The target was a TusA family sulfurtransferase from a Candidatus Heimdallarchaeota archaeon, and the binder was a nanobody. All structures and outcomes described here were computed, not measured in the laboratory.

Target sequence: MSNESSEVIGIVIDMTDKECPAVLFELKVSMAKIKVGEILKLITNRPKSQKNIPKWCLNNNHELFLMDSSNGKYIFYIKRKH

Starting nanobody: QVQLQESGGGLVQAGGSLRLSCAASGSISGGNSKGWYRQAPGKEREFVAAIKRDGSTLYADSVKGRFTISRDNAKNTVYLQMNSLKPEDTAVYYCAVLRIGVGATMYWGQGTQVTVSS

The site centred on the target's strand from Glu63 to Asp68, with Tyr77 nearby. It was flanked by an N-terminal loop containing Ser5 and Glu7, and by a helix carrying Pro54 and Leu58. Numbering runs sequentially along each chain, not by an antibody scheme. Each variant was compared with the template, the best design up to that point.

The first variant, M106F, was predicted to impair binding. The binder's Met106, in CDR3, had rested against the target's Leu66 and Met67, but with phenylalanine there the complex could not be modelled reliably. A rigid ring may have been harder to accommodate than a flexible chain.

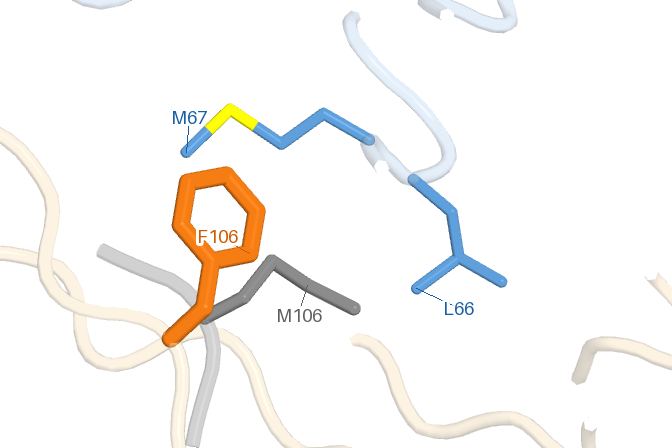
M106F overlaid on the template's pose near the target's Leu66 and Met67, with the old side chain gray, the new one orange and target residues blue. The close-ups each come from a single predicted structure, whose polar contacts are dashed; the text counts only contacts that most of the models share.

D54Y with A104W gave a predicted loss. In the binder, CDR2's Asp54 had sat near the like charge of the target's Glu63, while CDR3's Ala104 lay against the target's Pro54 and Met67. The variant had no dependable pose. Any relief of repulsion may have been outweighed by added bulk, though neither edit was tested alone.

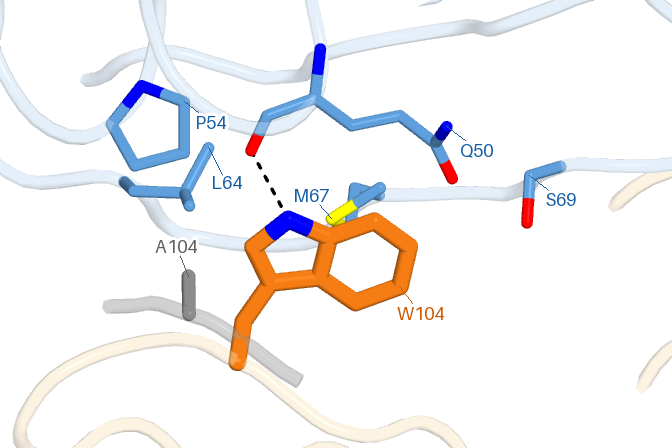
A104W beside the target's Pro54, Leu64 and Met67.

With T57N, predicted affinity decreased. The binder's Thr57, in CDR2, had formed backbone-to-backbone hydrogen bonds with the target's Ser5 and Glu7, and hydrogen-bonded to the Ser5 backbone besides. The variant's placement was uncertain. Asparagine keeps the same main-chain groups, so it may have favored a different local conformation.

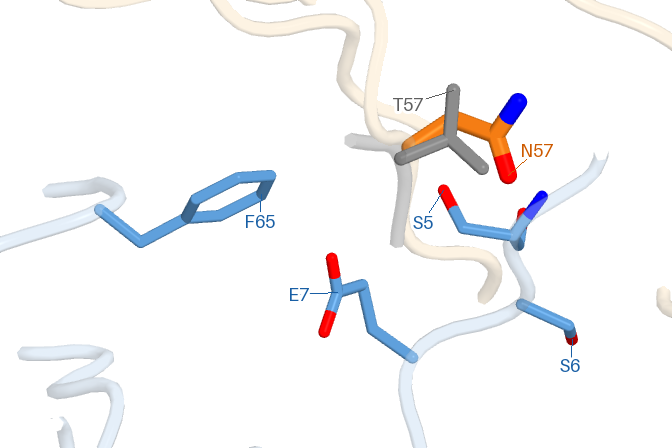
T57N beside the target's Ser5, Ser6 and Glu7.

G30S together with M106R was expected to hurt. The binder's Gly30, in CDR1, had no lasting contact, whereas arginine replaced the methionine beside the target's Leu66 and Met67. No reliable pose emerged. A large charged group might suit those nonpolar neighbours poorly, but losing glycine's flexibility could also have mattered.

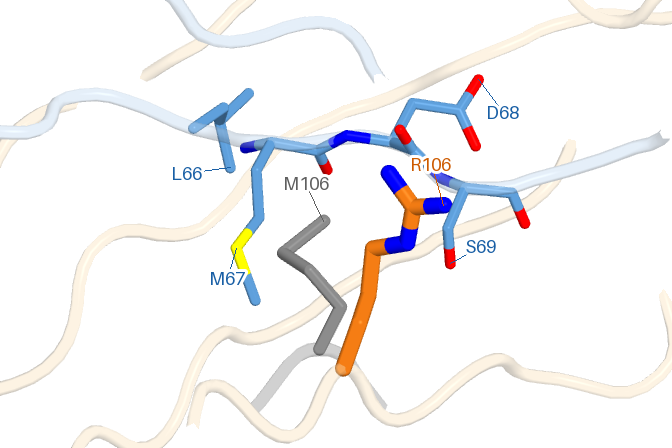
M106R overlaid on the template's pose near the target's Leu66, Met67 and Asp68.

Pairing A50T with L58D brought a large predicted loss. Both positions lay in CDR2: Ala50 had met the target's Phe65 and Leu66, and the binder's Leu58 had nestled among the target's Glu7, Ile39, Phe65 and Tyr77. The variant could not be placed with confidence. Aspartate plausibly clashed in character with this largely hydrophobic patch and its glutamate, although threonine may have contributed.

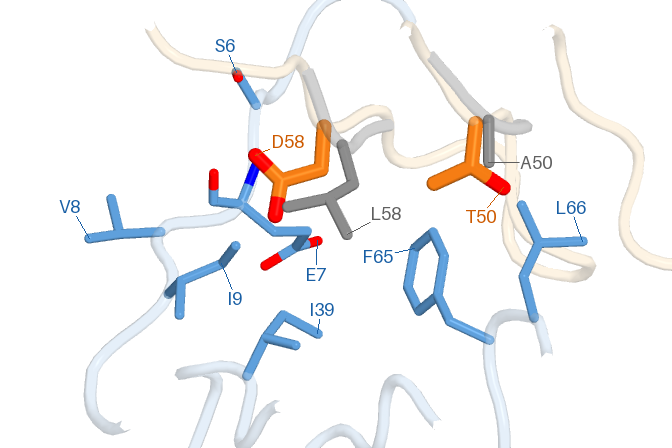
L58D and A50T overlaid on the template's pose near the target's Glu7, Ile39, Phe65 and Leu66.

S33T with L98Q was predicted to improve binding, and this variant became the template. In CDR1, Ser33 had hydrogen-bonded to the backbone of the target's Phe65, whereas threonine only grazed Phe65 and Leu66. In CDR3, Leu98 had lain against the target's Leu64, Leu66 and Met67; glutamine kept the Met67 contact and added a hydrogen bond to its backbone. An exposed strand edge offers such partners to an amide, which may explain the gain. However, the pose also shifted: the binder's framework residues Glu44 and Arg45 reached the target's Asn71, and Arg45 lost its salt bridge to the target's Asp68.

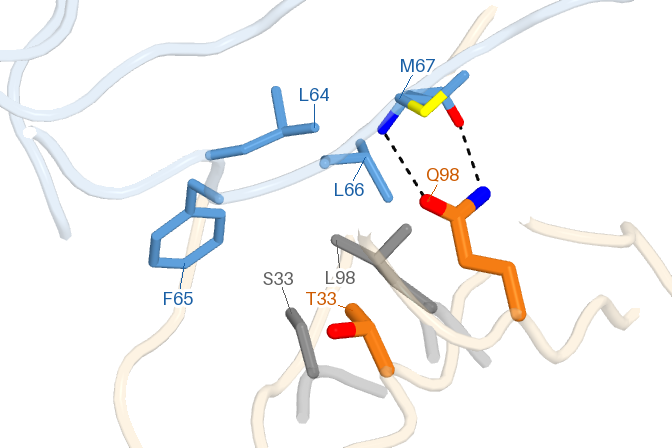
L98Q and S33T along the target's Leu64, Phe65, Leu66 and Met67.

G55D with Y59F left predicted affinity about the same, and the template was kept. In CDR2, Gly55 had made a backbone hydrogen bond to the target's Ser5, while aspartate found no stable partner. Phenylalanine touched the target's Ser6 just as tyrosine had, suggesting that the hydroxyl mattered little.

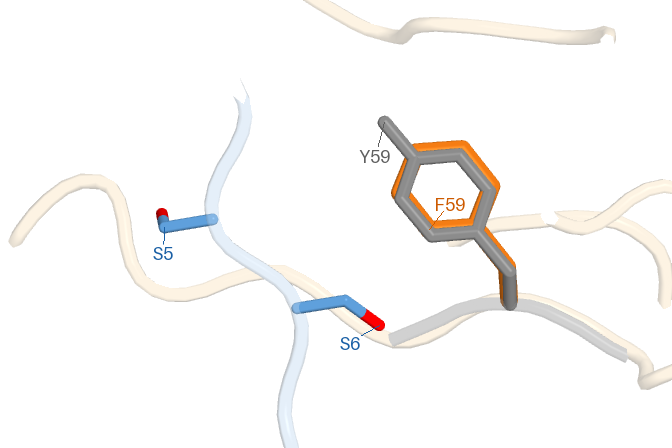
Y59F beside the target's Ser5 and Ser6.

For S56Y with Y59H, the result was a predicted loss. The binder's Ser56 had contacted the target's Glu7 and Phe65; tyrosine met Ser5 and Glu7 instead, and histidine at 59 scarcely reached the target's Ser6. The binder's Ala50 and Ile100 also lost touch with the target's Leu66, so looser packing along the strand may have been the cost.

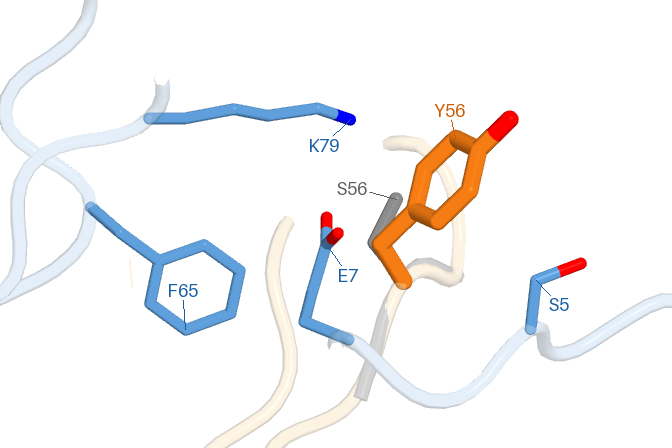
S56Y among the target's Ser5, Glu7, Phe65 and Lys79.

T57A with A104V was expected to help greatly, and both edits entered the template. The binder's Thr57 had by then paired its backbone only with the target's Glu7; alanine paired with Ser5 as well. At 104, alanine had only brushed the target's Met67, whereas valine settled against it. The binder's Thr33 also gained a hydrogen bond to the target's Phe65 backbone. A small side chain at 57 may have eased backbone pairing while valine filled a modest gap, but their shares could not be separated.

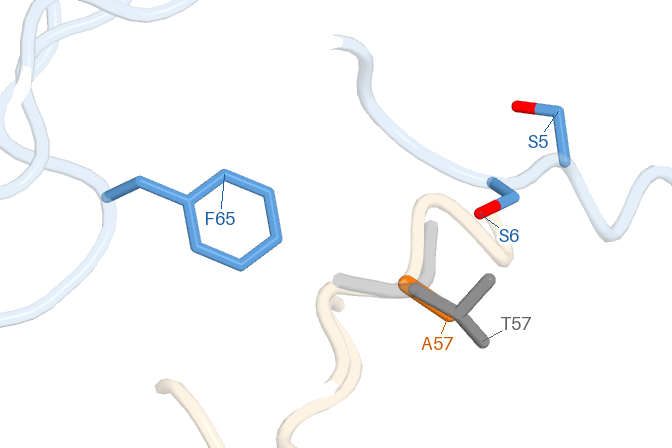
T57A near the target's Ser5, Ser6 and Phe65.

L58M sharply decreased predicted affinity. The binder's leucine had fitted against the target's Ile9, Phe65 and Tyr77. Methionine retained the aromatic neighbours but exchanged Ile9 for Glu7 and Leu66. Since both residues are hydrophobic, leucine's branched shape probably mattered too.

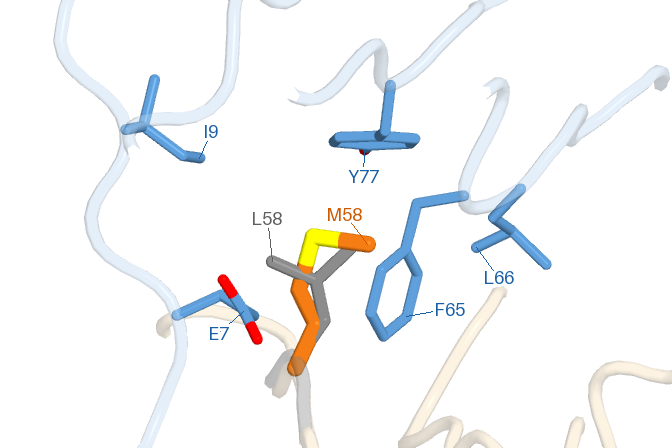
L58M among the target's Glu7, Ile9, Phe65, Leu66 and Tyr77.

K52V with I100L was predicted to impair binding severely. The binder's Lys52, in CDR2, had lain against the target's Phe65 and formed a salt bridge with Glu63; valine kept only the Phe65 contact. In CDR3, leucine at 100 met the target's Leu64 as isoleucine had. The missing salt bridge was the likelier cause, though this was not isolated.

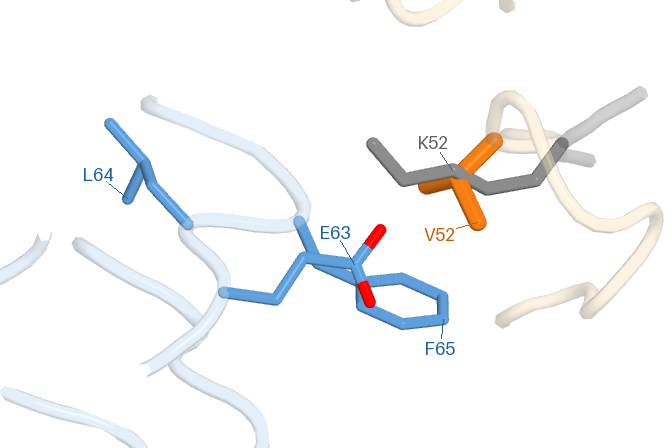
K52V beside the target's Glu63, Leu64 and Phe65.

A large predicted loss followed L58H. The binder's leucine had been seated among the target's Ile9, Phe65 and Tyr77, and with histidine no trustworthy pose was found. A flat, polar ring was apparently a poor substitute, again suggesting a need for both shape and hydrophobicity.

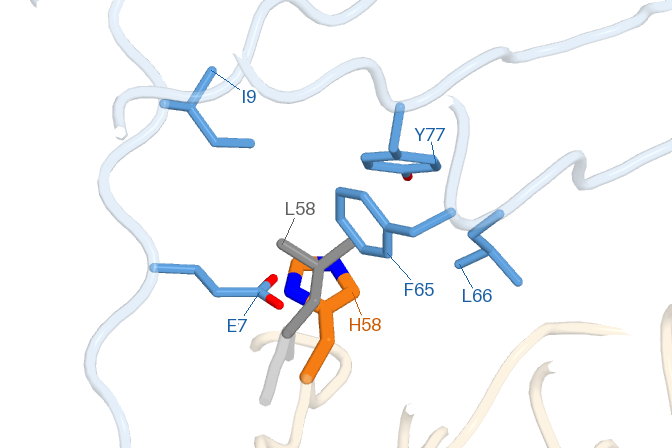
L58H among the target's Ile9, Phe65 and Tyr77.

G101P with G103W was expected to hurt. These CDR3 glycines had skimmed the target's helix around Pro54. Proline only grazed the target's Leu58, and tryptophan made no lasting contact. The loop may have given up useful flexibility without gaining any packing.

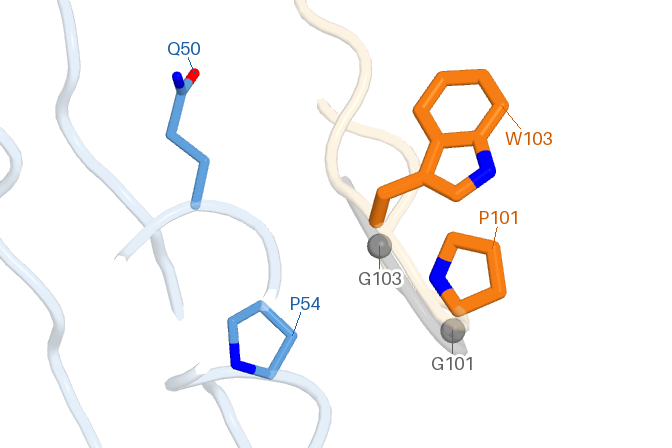
G101P and G103W near the target's Gln50 and Pro54.

V102Y made no real difference to predicted affinity and was not kept. The binder's Val102, in CDR3, had lightly touched the target's helix at Lys51, Pro54, Lys55 and Leu58. Tyrosine leaned more firmly on Lys55 and Leu58, so closer contact alone did not guarantee a gain.

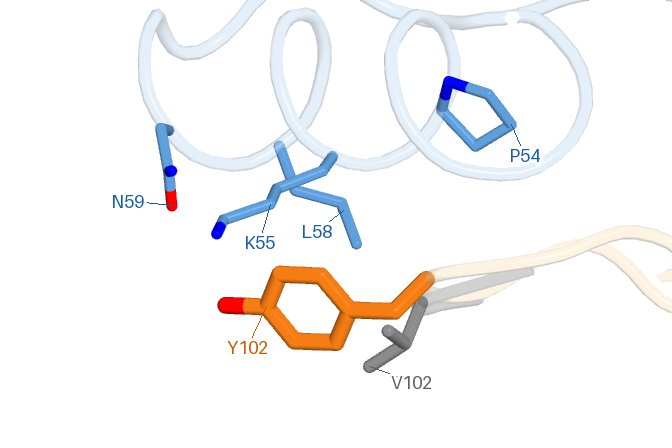
V102Y beside the target's Pro54, Lys55 and Leu58.

With T33D and I100F, predicted affinity decreased steeply. The binder's Thr33 had hydrogen-bonded to the target's Phe65 backbone, and Ile100 had rested on the target's Leu64. The variant's pose was unreliable. Aspartate cannot ordinarily donate a side-chain hydrogen bond as threonine can, and phenylalanine may have crowded the strand; either could have been responsible.

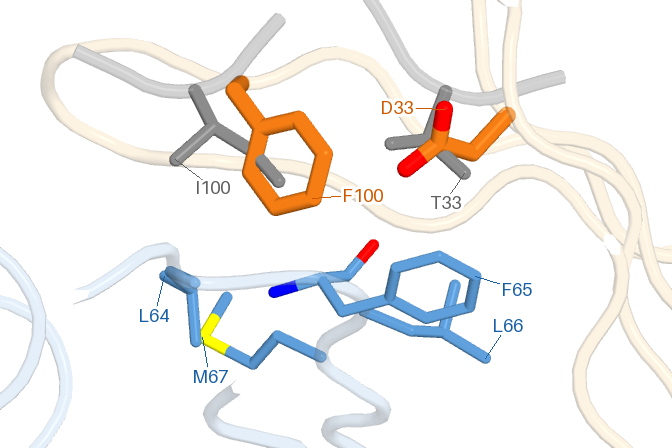
I100F and T33D along the target's Leu64, Phe65, Leu66 and Met67.

M106T produced a predicted gain and was adopted into the template. By this stage the binder's Met106 had no persistent target contact, and neither did threonine. Elsewhere, the binder's Tyr37 regained contact with the target's Asp68, and Tyr59 with Ser6. Local contacts did not explain the result, though a smaller residue may have let the nanobody seat better.

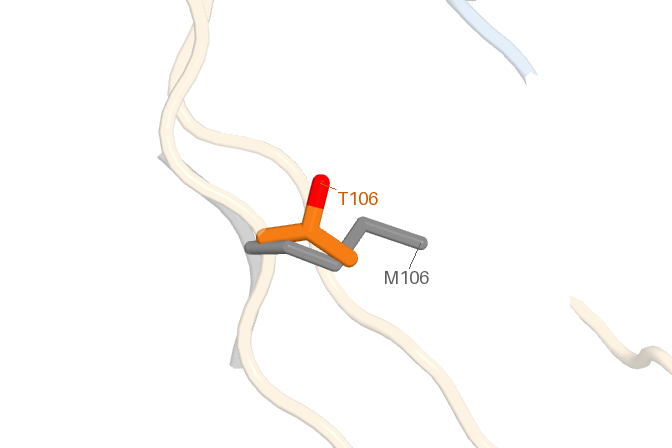
M106T, with no target residue close enough to be drawn.

V102I left predicted affinity essentially unchanged, so the template stayed. The binder's valine and its isoleucine replacement both rested against the target's Leu58, and the extra carbon seemed to add nothing.

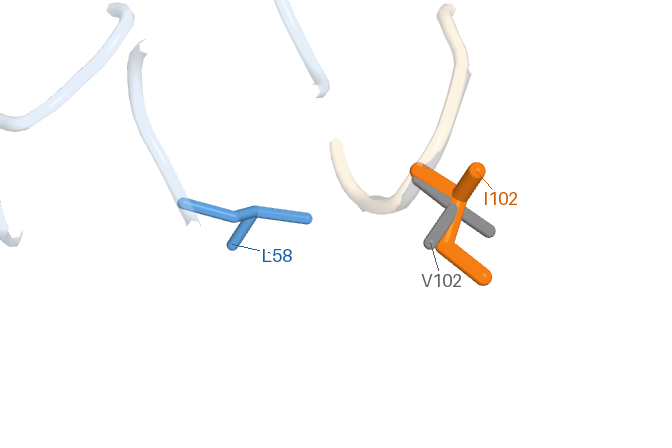
V102I beside the target's Leu58.

The best design overall carried S33T, T57A, L98Q, A104V and M106T. Its interface was modelled with confidence, and its predicted affinity was far above that of the start.

Final nanobody: QVQLQESGGGLVQAGGSLRLSCAASGSISGGNTKGWYRQAPGKEREFVAAIKRDGSALYADSVKGRFTISRDNAKNTVYLQMNSLKPEDTAVYYCAVQRIGVGVTTYWGQGTQVTVSS

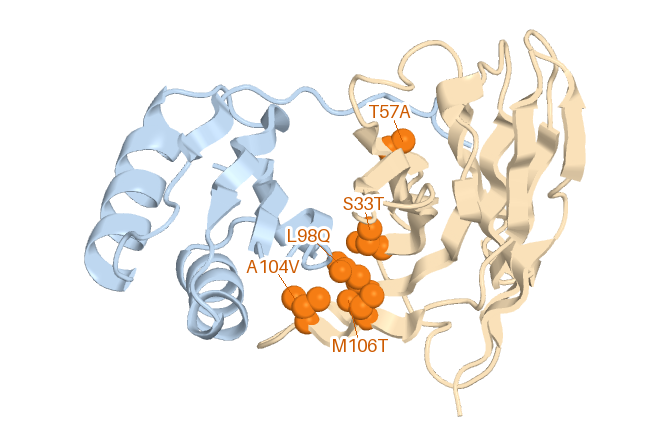
The final complex, with the target pale blue, the binder pale orange and side chains that differ from the start as orange spheres.

The predictions favored a binder that gripped the target's strand through both backbone and side chains. The binder's Thr33 and Gln98 supplied hydrogen bonds to the backbone of the target's Phe65 and Met67, while its Phe47, Ala50, Ile100 and Val104 covered Leu64, Leu66 and Met67. In CDR2, the clearest preference was leucine at 58, against the target's Ile9, Phe65 and Tyr77. Beside it, the models favored a positive Lys52 facing the target's Glu63 and a small residue at 57, whose backbone paired with the target's Ser5 and Glu7. Compact threonine was preferred at binder position 106, while 102 tolerated larger side chains.

The predictions argued against replacing the binder's Leu58, even with methionine, and against asparagine at 57 or phenylalanine at 106. Less certainly, because the edits came in pairs, they disfavored removing the charge at 52, adding acid at 33, replacing the glycines at 101 and 103, and placing large rings at 56, 100 or 104.